Client: The target is a DUF192 domain-containing protein from unclassified Elusimicrobiota: MKRLFLVCAALGAVGCRGPVSGAEEASRKAELLRVDDRAVAAVSPVAGARPKFAKTSLTLPDGAVFGVELAATPTEREYGLMFRESLPSNYGMLFVFPERRFLTFWMKNTLVDLDMIFLDEARRITVVYSRVPKSSRTAADSDLARRSGVGRYVLELPGGTAERHGLAPGQTLSFEVP

The starting design is a 65-residue minibinder: MSYKERTEKIIEKYKKEGSKLSDEEAAELANTFFDDGMSEEQVEYALKLLRENGLLSKDLDFRIY

Co-folded model of the target and the binder:
Amino acid sequence: MKRLFLVCAALGAVGCRGPVSGAEEASRKAELLRVDDRAVAAVSPVAGARPKFAKTSLTLPDGAVFGVELAATPTEREYGLMFRESLPSNYGMLFVFPERRFLTFWMKNTLVDLDMIFLDEARRITVVYSRVPKSSRTAADSDLARRSGVGRYVLELPGGTAERHGLAPGQTLSFEVP
Amino acid sequence: MSYKERTEKIIEKYKKEGSKLSDEEAAELANTFFDDGMSEEQVEYALKLLRENGLLSKDLDFRIY
């Protein structure tokens, strides 16, 4: 469990009310969840440390549908995709903030390369950082990749996904958040 | 040039021009510093100095995720 969960507890009225249940696109979500469970089962951080992330679907501008976990509380956002040894190619994590702000993301304990896509309040891409280099469980903090941007949402996808789907600033993504 | 000297030159530039950095410009600056190997502490210090000199929104908050 993250030390910043205390900050999460200070933000403890966790604003993530009404997380997306599995009711929408249930068959597709169930399939993505099965793959997701296999991908993360090999990585076990400190017992009880990984949050249970709500899940939903997200549609890219080219129509491709992705399964995403939602990181909407301070604890969930801090943990993110830490310790994932692999990610499915049609999968990612959507970080949800209460409002548009200056954000800095790092690759601490992130074992796969990621694309980081920053989105404004209208879910429009503001900036894309492709193939942000992974780290390791033992990487020094000074060696971690970091990227800053402005957004209300940040989408993390397996490295190379943004290029493969031609993601660029000005395009709009489709998803529902609580 | 040290990150402190770089920050001072940026402050002088923007003060002379009578302009401020947008949050987007602050993010680009932060990325430049990270690419040059500055630590989070050094980047946060630089942004704090810019804010204290009235060159950033006082609402800008440096957090790592």

Where do they meet?

Consultant: Mainly along the target's strands. Binder A26, A27, L47, L60 and F62 gather around target F102, while binder Y65 forms backbone hydrogen bonds with target T104 and W106. Binder E24, D35 and E40 make salt bridges to target R100, R147 and R146, respectively. Every structure and outcome here is a computed prediction, with no measurement behind it.

Client: How do E24R, E40F and L47M together affect affinity?

Consultant: Predicted affinity falls sharply, and no reliable pose emerges. The swaps remove the acids paired with target R100 and R146 and alter a side chain touching target F102. Lost charge pairing is a plausible cause, though no swap is isolated.

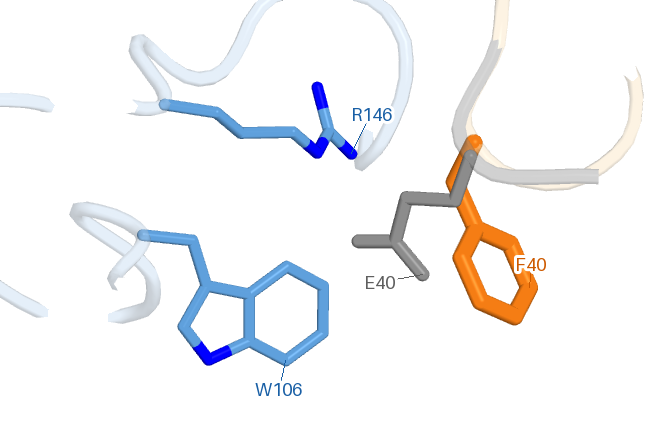
E40F is overlaid on the earlier pose by target W106 and R146, with the old side chain gray, the new one orange and target residues blue. Each close-up shows one of several predicted models, with close polar atoms joined by dashes; only those that persist from model to model count as bonds in the text.

Client: Which way does affinity move with K13F?

Consultant: Steeply downward, in the prediction. In helix 1, the lysine has no steady partner, whereas phenylalanine reaches target R3 and V7. The binder shifts, however, and its N31 and D35 lose hold of target R147, which may outweigh the new packing.

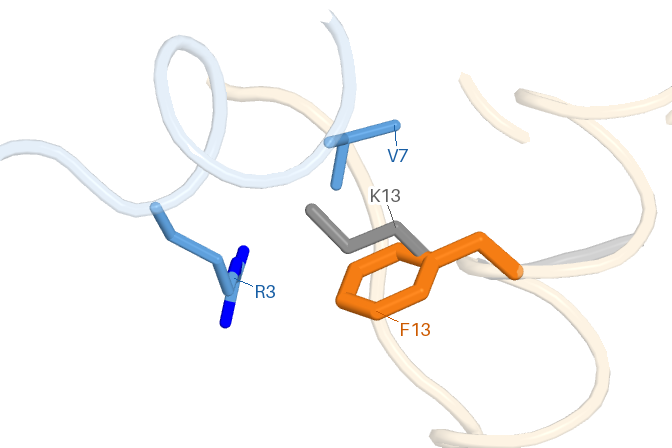
K13F is shown with target R3 and V7, the old binder overlaid on the new pose.

Client: Is binding stronger or weaker with D23L, A27N and F62D?

Consultant: Much weaker, as modelled, with no dependable pose. Binder D23 only grazes the target, but A27 and F62 both rest against target F102. Polar replacements may suit that aromatic ring poorly.

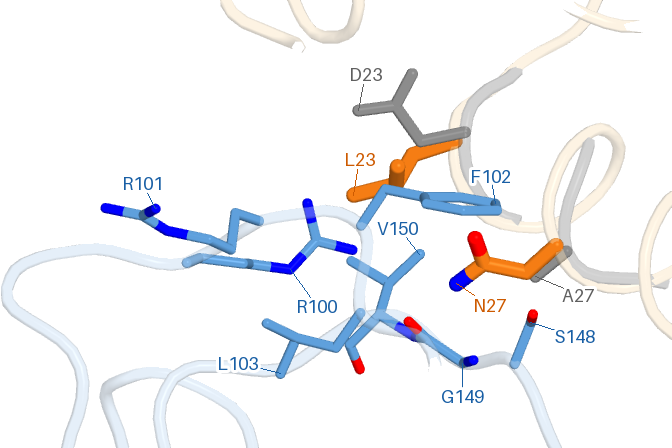
A27N and D23L are overlaid on the earlier pose near target R100, F102 and V150.

Client: Does K58V reduce binding?

Consultant: No, predicted binding increases. This loop lysine has no lasting contact, while valine packs against target R101 and V150. It probably helps by offering a nonpolar surface and removing a positive charge near arginines. The pose shifts: binder D23 takes over target R100 and V150 from E24, and binder A30 replaces A27 against target F102. This becomes the working design.

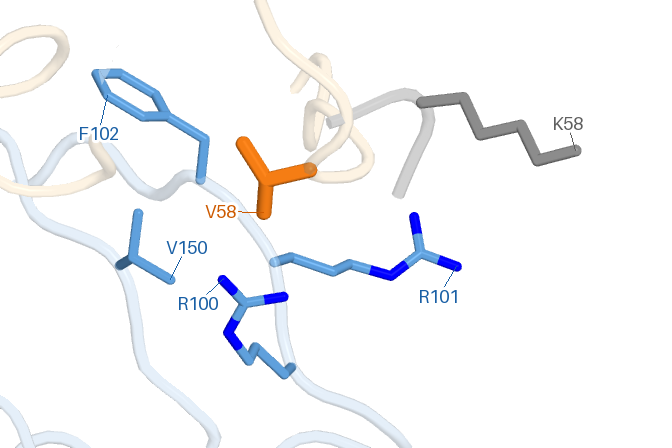
K58V is shown with target R100, R101, F102 and V150, the old binder overlaid on the new pose.

Client: Do A27I, N31F and R63Q improve on the working design?

Consultant: No, they are a large predicted step backward, leaving the pose uncertain. Binder A27 and R63 only brush the target, but N31 hydrogen-bonds to target Y129 and the S148 backbone. A phenylalanine side chain cannot do that, and the added bulk may crowd helix 2.

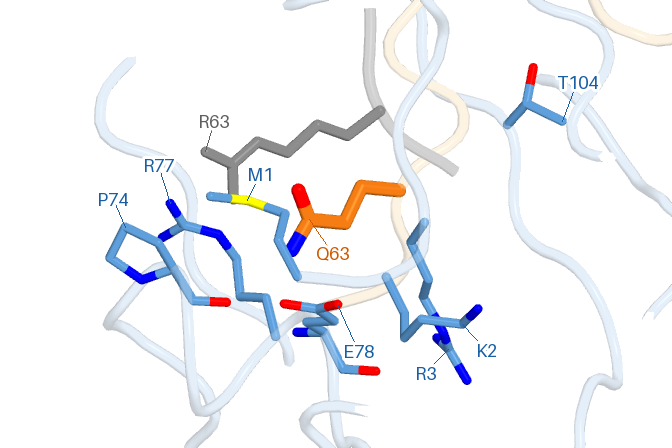
R63Q is overlaid on the earlier pose near target R3, P74 and T104.

Client: What is the effect of D61E on affinity?

Consultant: Computed affinity decreases. Either loop residue packs against target R101 and L103 and bonds to the F102 backbone. Glutamate adds a salt bridge to R101 as the pose shifts, so the contacts don't explain the loss.

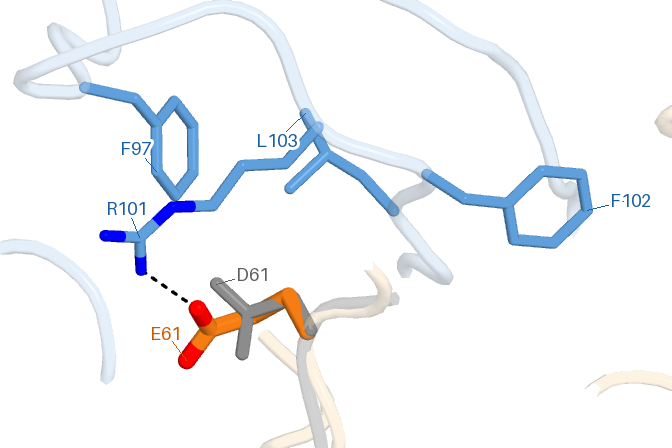
D61E is shown with target F97, R101, F102 and L103.

Client: Where does affinity go with F34M and F62N?

Consultant: Downward, as predicted. In helix 2, methionine keeps the contact with target R146 but loses T104. Binder position 62 gives up its backbone hydrogen bond to target F5 and merely skims M1 and R3. Either loss could matter.

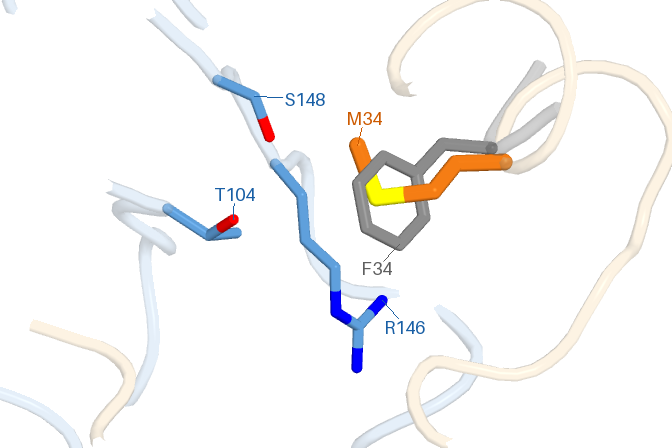
F34M is shown with target T104, R146 and S148.

Client: Pick the word for binding with N31D and F62M: stronger or weaker?

Consultant: Weaker, by prediction. Binder D31 keeps the asparagine's hydrogen bonds and adds contacts with target R147 and S148. But binder M62 loses the backbone bond to target F5, and binder E40 stops packing against target R146, perhaps outweighing those gains.

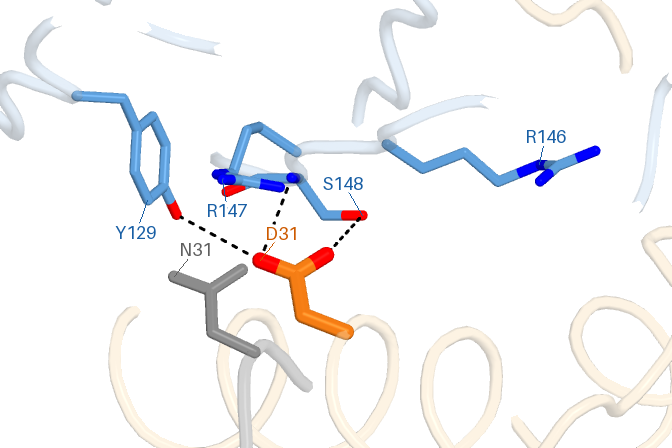
N31D is shown with target Y129, R146, R147 and S148.

Client: Do A27S and F62M reduce binding?

Consultant: Yes, modelled binding drops. Serine, like alanine, only grazes the target around F102 and S148, while the backbone bond to target F5 disappears again. That casts suspicion on F62M, although it comes paired with another swap both times.

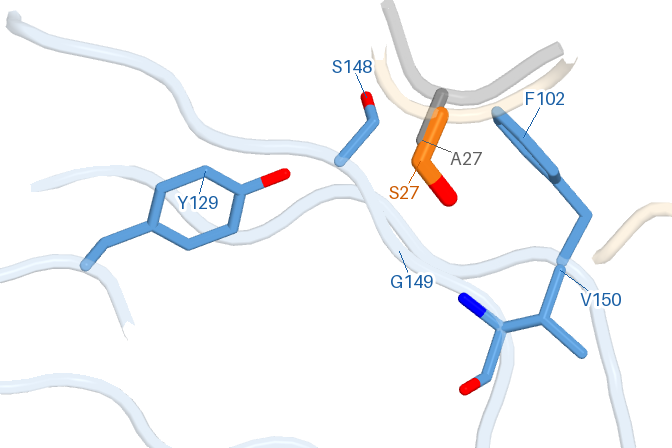
A27S is shown with target F102, Y129, S148, G149 and V150.

Client: Is the design with E41I, L60Y and D61N an improvement?

Consultant: No, it is predicted to be far worse. Binder position 41 has no steady contact either way. In the loop, Y60 loses leucine's packing against target F102, and N61 loses the backbone bond to F102 and the packing against R101 and L103. The loop seems to lose its fit along this strand.

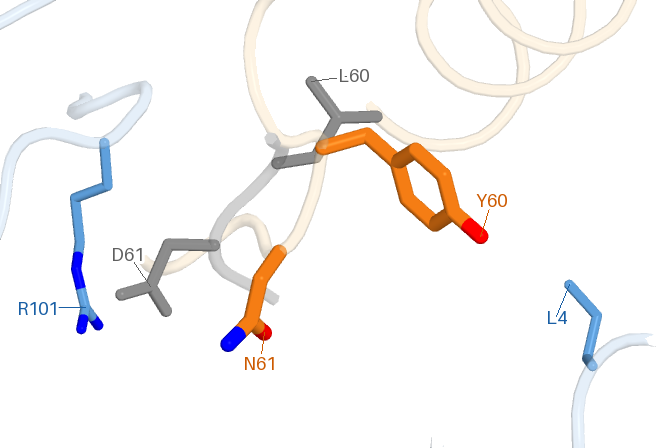
D61N and L60Y are shown with target L4 and R101, the old binder overlaid on the new pose.

Client: Evaluate the effect of A27E and D59S.

Consultant: Expected affinity decreases greatly. Glutamate goes beyond alanine's light touch, packing against target G149 and V150 and bonding to the V150 backbone. Binder S59 keeps its backbone bond to target F102 and removes a like charge near target E99. The pose shifts, but these seemingly helpful contacts leave the drop unexplained.

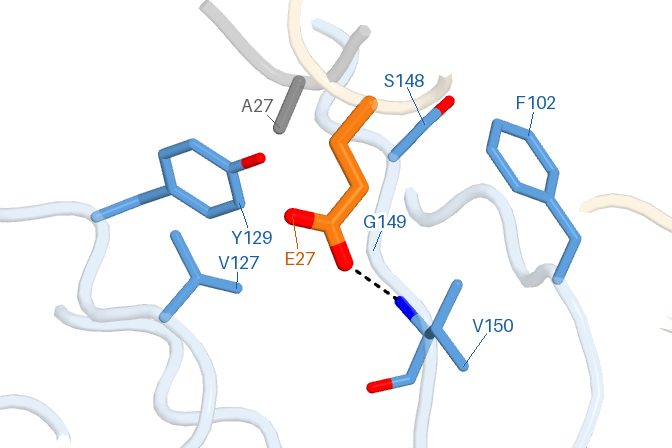
A27E is shown with target F102, Y129, G149 and V150.

Client: Which direction does affinity take with L47G and F62P?

Consultant: Far downward, as computed. Glycine removes the helix 3 side chain that meets target F102 and may loosen the helix. Proline, which has no backbone NH and restricts the loop, loses the hydrogen bond to target F5. Both could contribute.

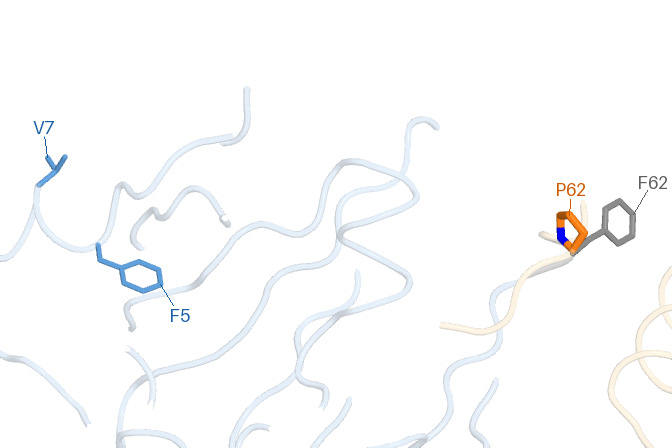
F62P is shown with target F5 and V7.

Client: Stronger or weaker with D23P?

Consultant: Much weaker in the prediction, with no trustworthy pose. Binder D23, in helix 2, pairs with target R100 and lies against V150. Proline cannot supply that charge and may also disturb the local backbone.

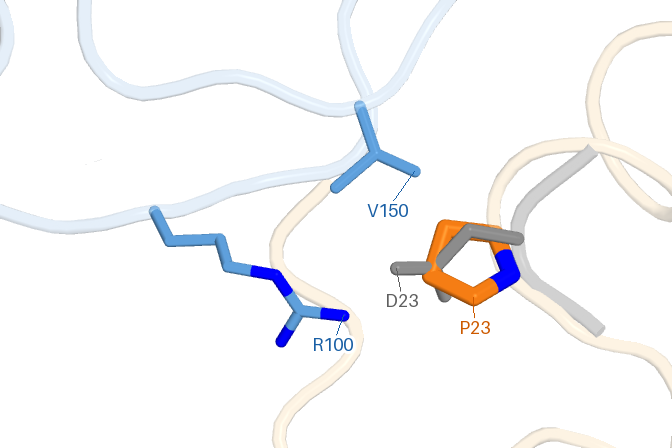
D23P is overlaid on the earlier pose beside target R100 and V150.

Client: Do F34M, E44R and I64V reduce binding?

Consultant: Yes, predicted binding falls a long way. Binder M34 loses firm contact with target T104 and R146, and binder R44 loses glutamate's contact with target F5. Binder V64 keeps target W106 but lets go of F5, T104 and F105. Thinner packing across the site is the likely cause.

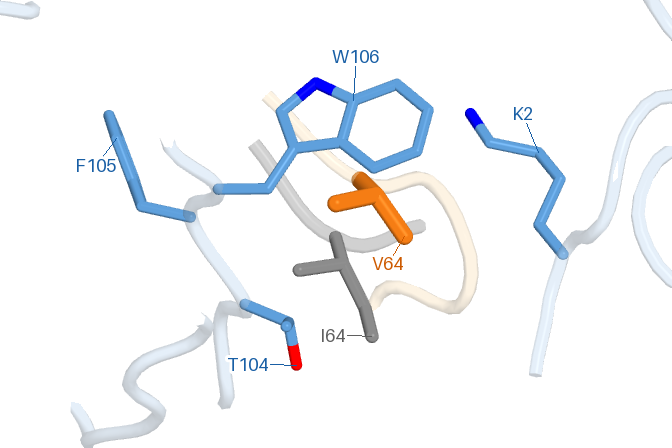
I64V is shown with target K2, T104, F105 and W106, the old binder overlaid on the new pose.

Client: Do K13F and I64L improve on the working design?

Consultant: Yes, they are a predicted improvement, and both carry forward. Binder F13 packs against target R3 and V7, where lysine has no steady contact. Binder L64 keeps target T104 and W106 while releasing F5 and F105. In the shifted pose, binder K9 meets target L11, and binder E17 and S19 engage target R3. K13F alone hurts the starting design, so its value seems to depend on context, perhaps V58 or L64. Neither new swap earns sole credit.

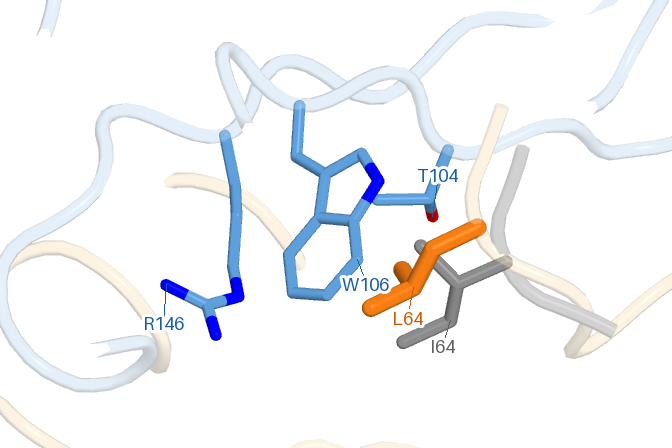
I64L is shown with target T104, W106 and R146, the old binder overlaid on the new pose.

Client: What do K9Y, E24F and E40R do to affinity?

Consultant: Modelled affinity decreases. Binder Y9 loses target L11, and binder F24 trades a salt bridge with target K2 for packing against M1. Binder R40 loses the bridge to target R146, which would be expected to repel it.

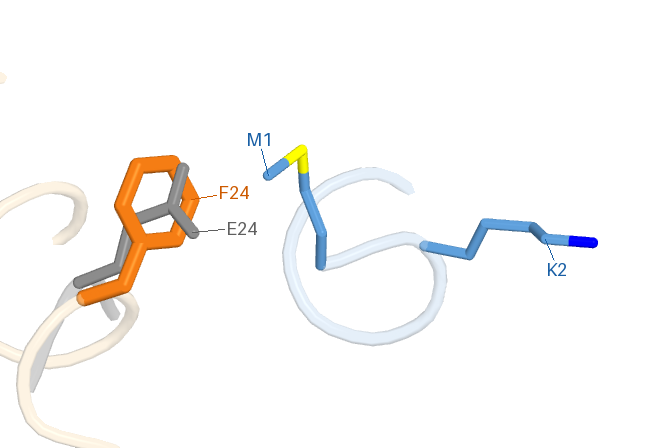
E24F is shown with target M1 and K2.

Client: Which way does affinity move with L29V, S39T and E40D?

Consultant: Upward, as predicted, so all three join the working design. Binder position 29 still grazes target L4, and position 39 still has no steady partner. The shorter D40 keeps the salt bridge to target R146 without the packing, and binder V58 gains contact with target R100. The contacts don't reveal which swap helps.

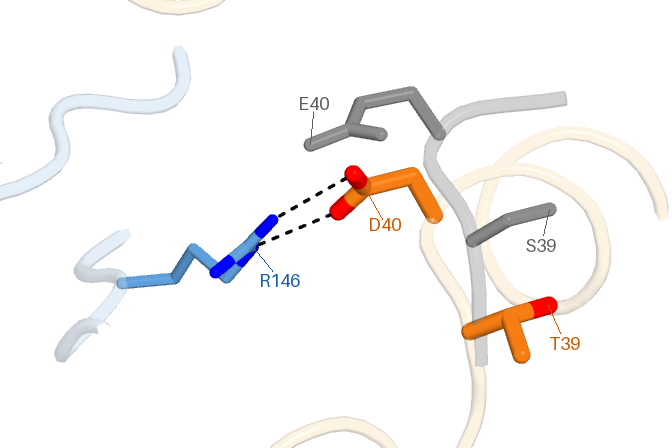
E40D and S39T are shown with target R146.

Client: Is binding stronger or weaker with S2T, S22T and D59P?

Consultant: Far weaker, as computed. Binder loop positions 2 and 22 have no steady contacts before or after. Proline at 59 loses the backbone bond to target F102, and helix 1 loses contacts with target V7 and L11 as the pose shifts. Disrupted backbone pairing is a plausible cause.

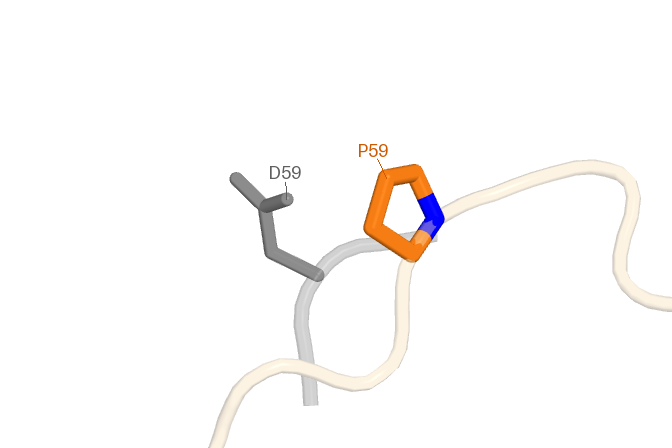
D59P is shown with the old binder overlaid on the new pose and no target residue near enough to draw.

Client: Which design is best overall?

Consultant: The one carrying K13F, L29V, S39T, E40D, K58V and I64L. Its interface is confidently modelled, and it is predicted to bind far better than the start: MSYKERTEKIIEFYKKEGSKLSDEEAAEVANTFFDDGMTDEQVEYALKLLRENGLLSVDLDFRLY

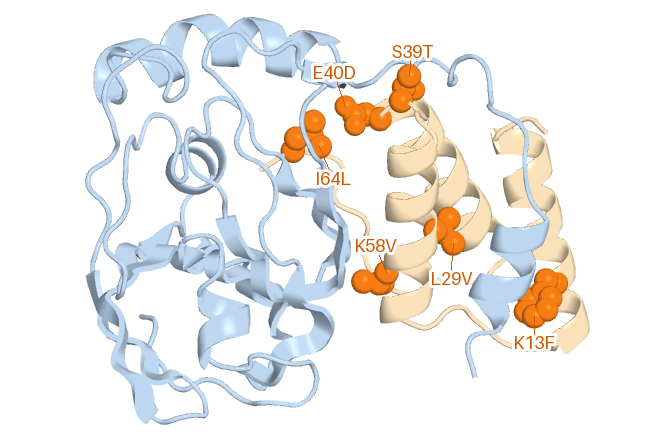
The whole final complex is shown with the target pale blue, the binder pale orange and side chains that differ from the start as orange spheres.

Client: What does this target want from a binder?

Consultant: The predictions favor nonpolar cover for target F102, supplied by binder A26, A30, L47 and L60, with binder F34 against target T104 and R146. They favor a loop that follows the target's strand: binder D59, D61 and Y65 make backbone hydrogen bonds, while V58 and L64 add aliphatic packing.

Around that core, they favor acids at binder 23 and 40, facing target R100 and R146, and a hydrogen-bonding asparagine at 31, facing target Y129 and S148. Binder I10, F13 and E17 can engage the target's helix at R3 and V7, though reaching it does not guarantee a gain.

Designs fare worse in the predictions when they put proline at binder 23, 59 or 62, remove the acid at 40, or replace A27, F34 or F62, although most of that evidence comes from combined swaps. Extra contacts alone are a poor guide: D61E adds a salt bridge and still lowers predicted affinity.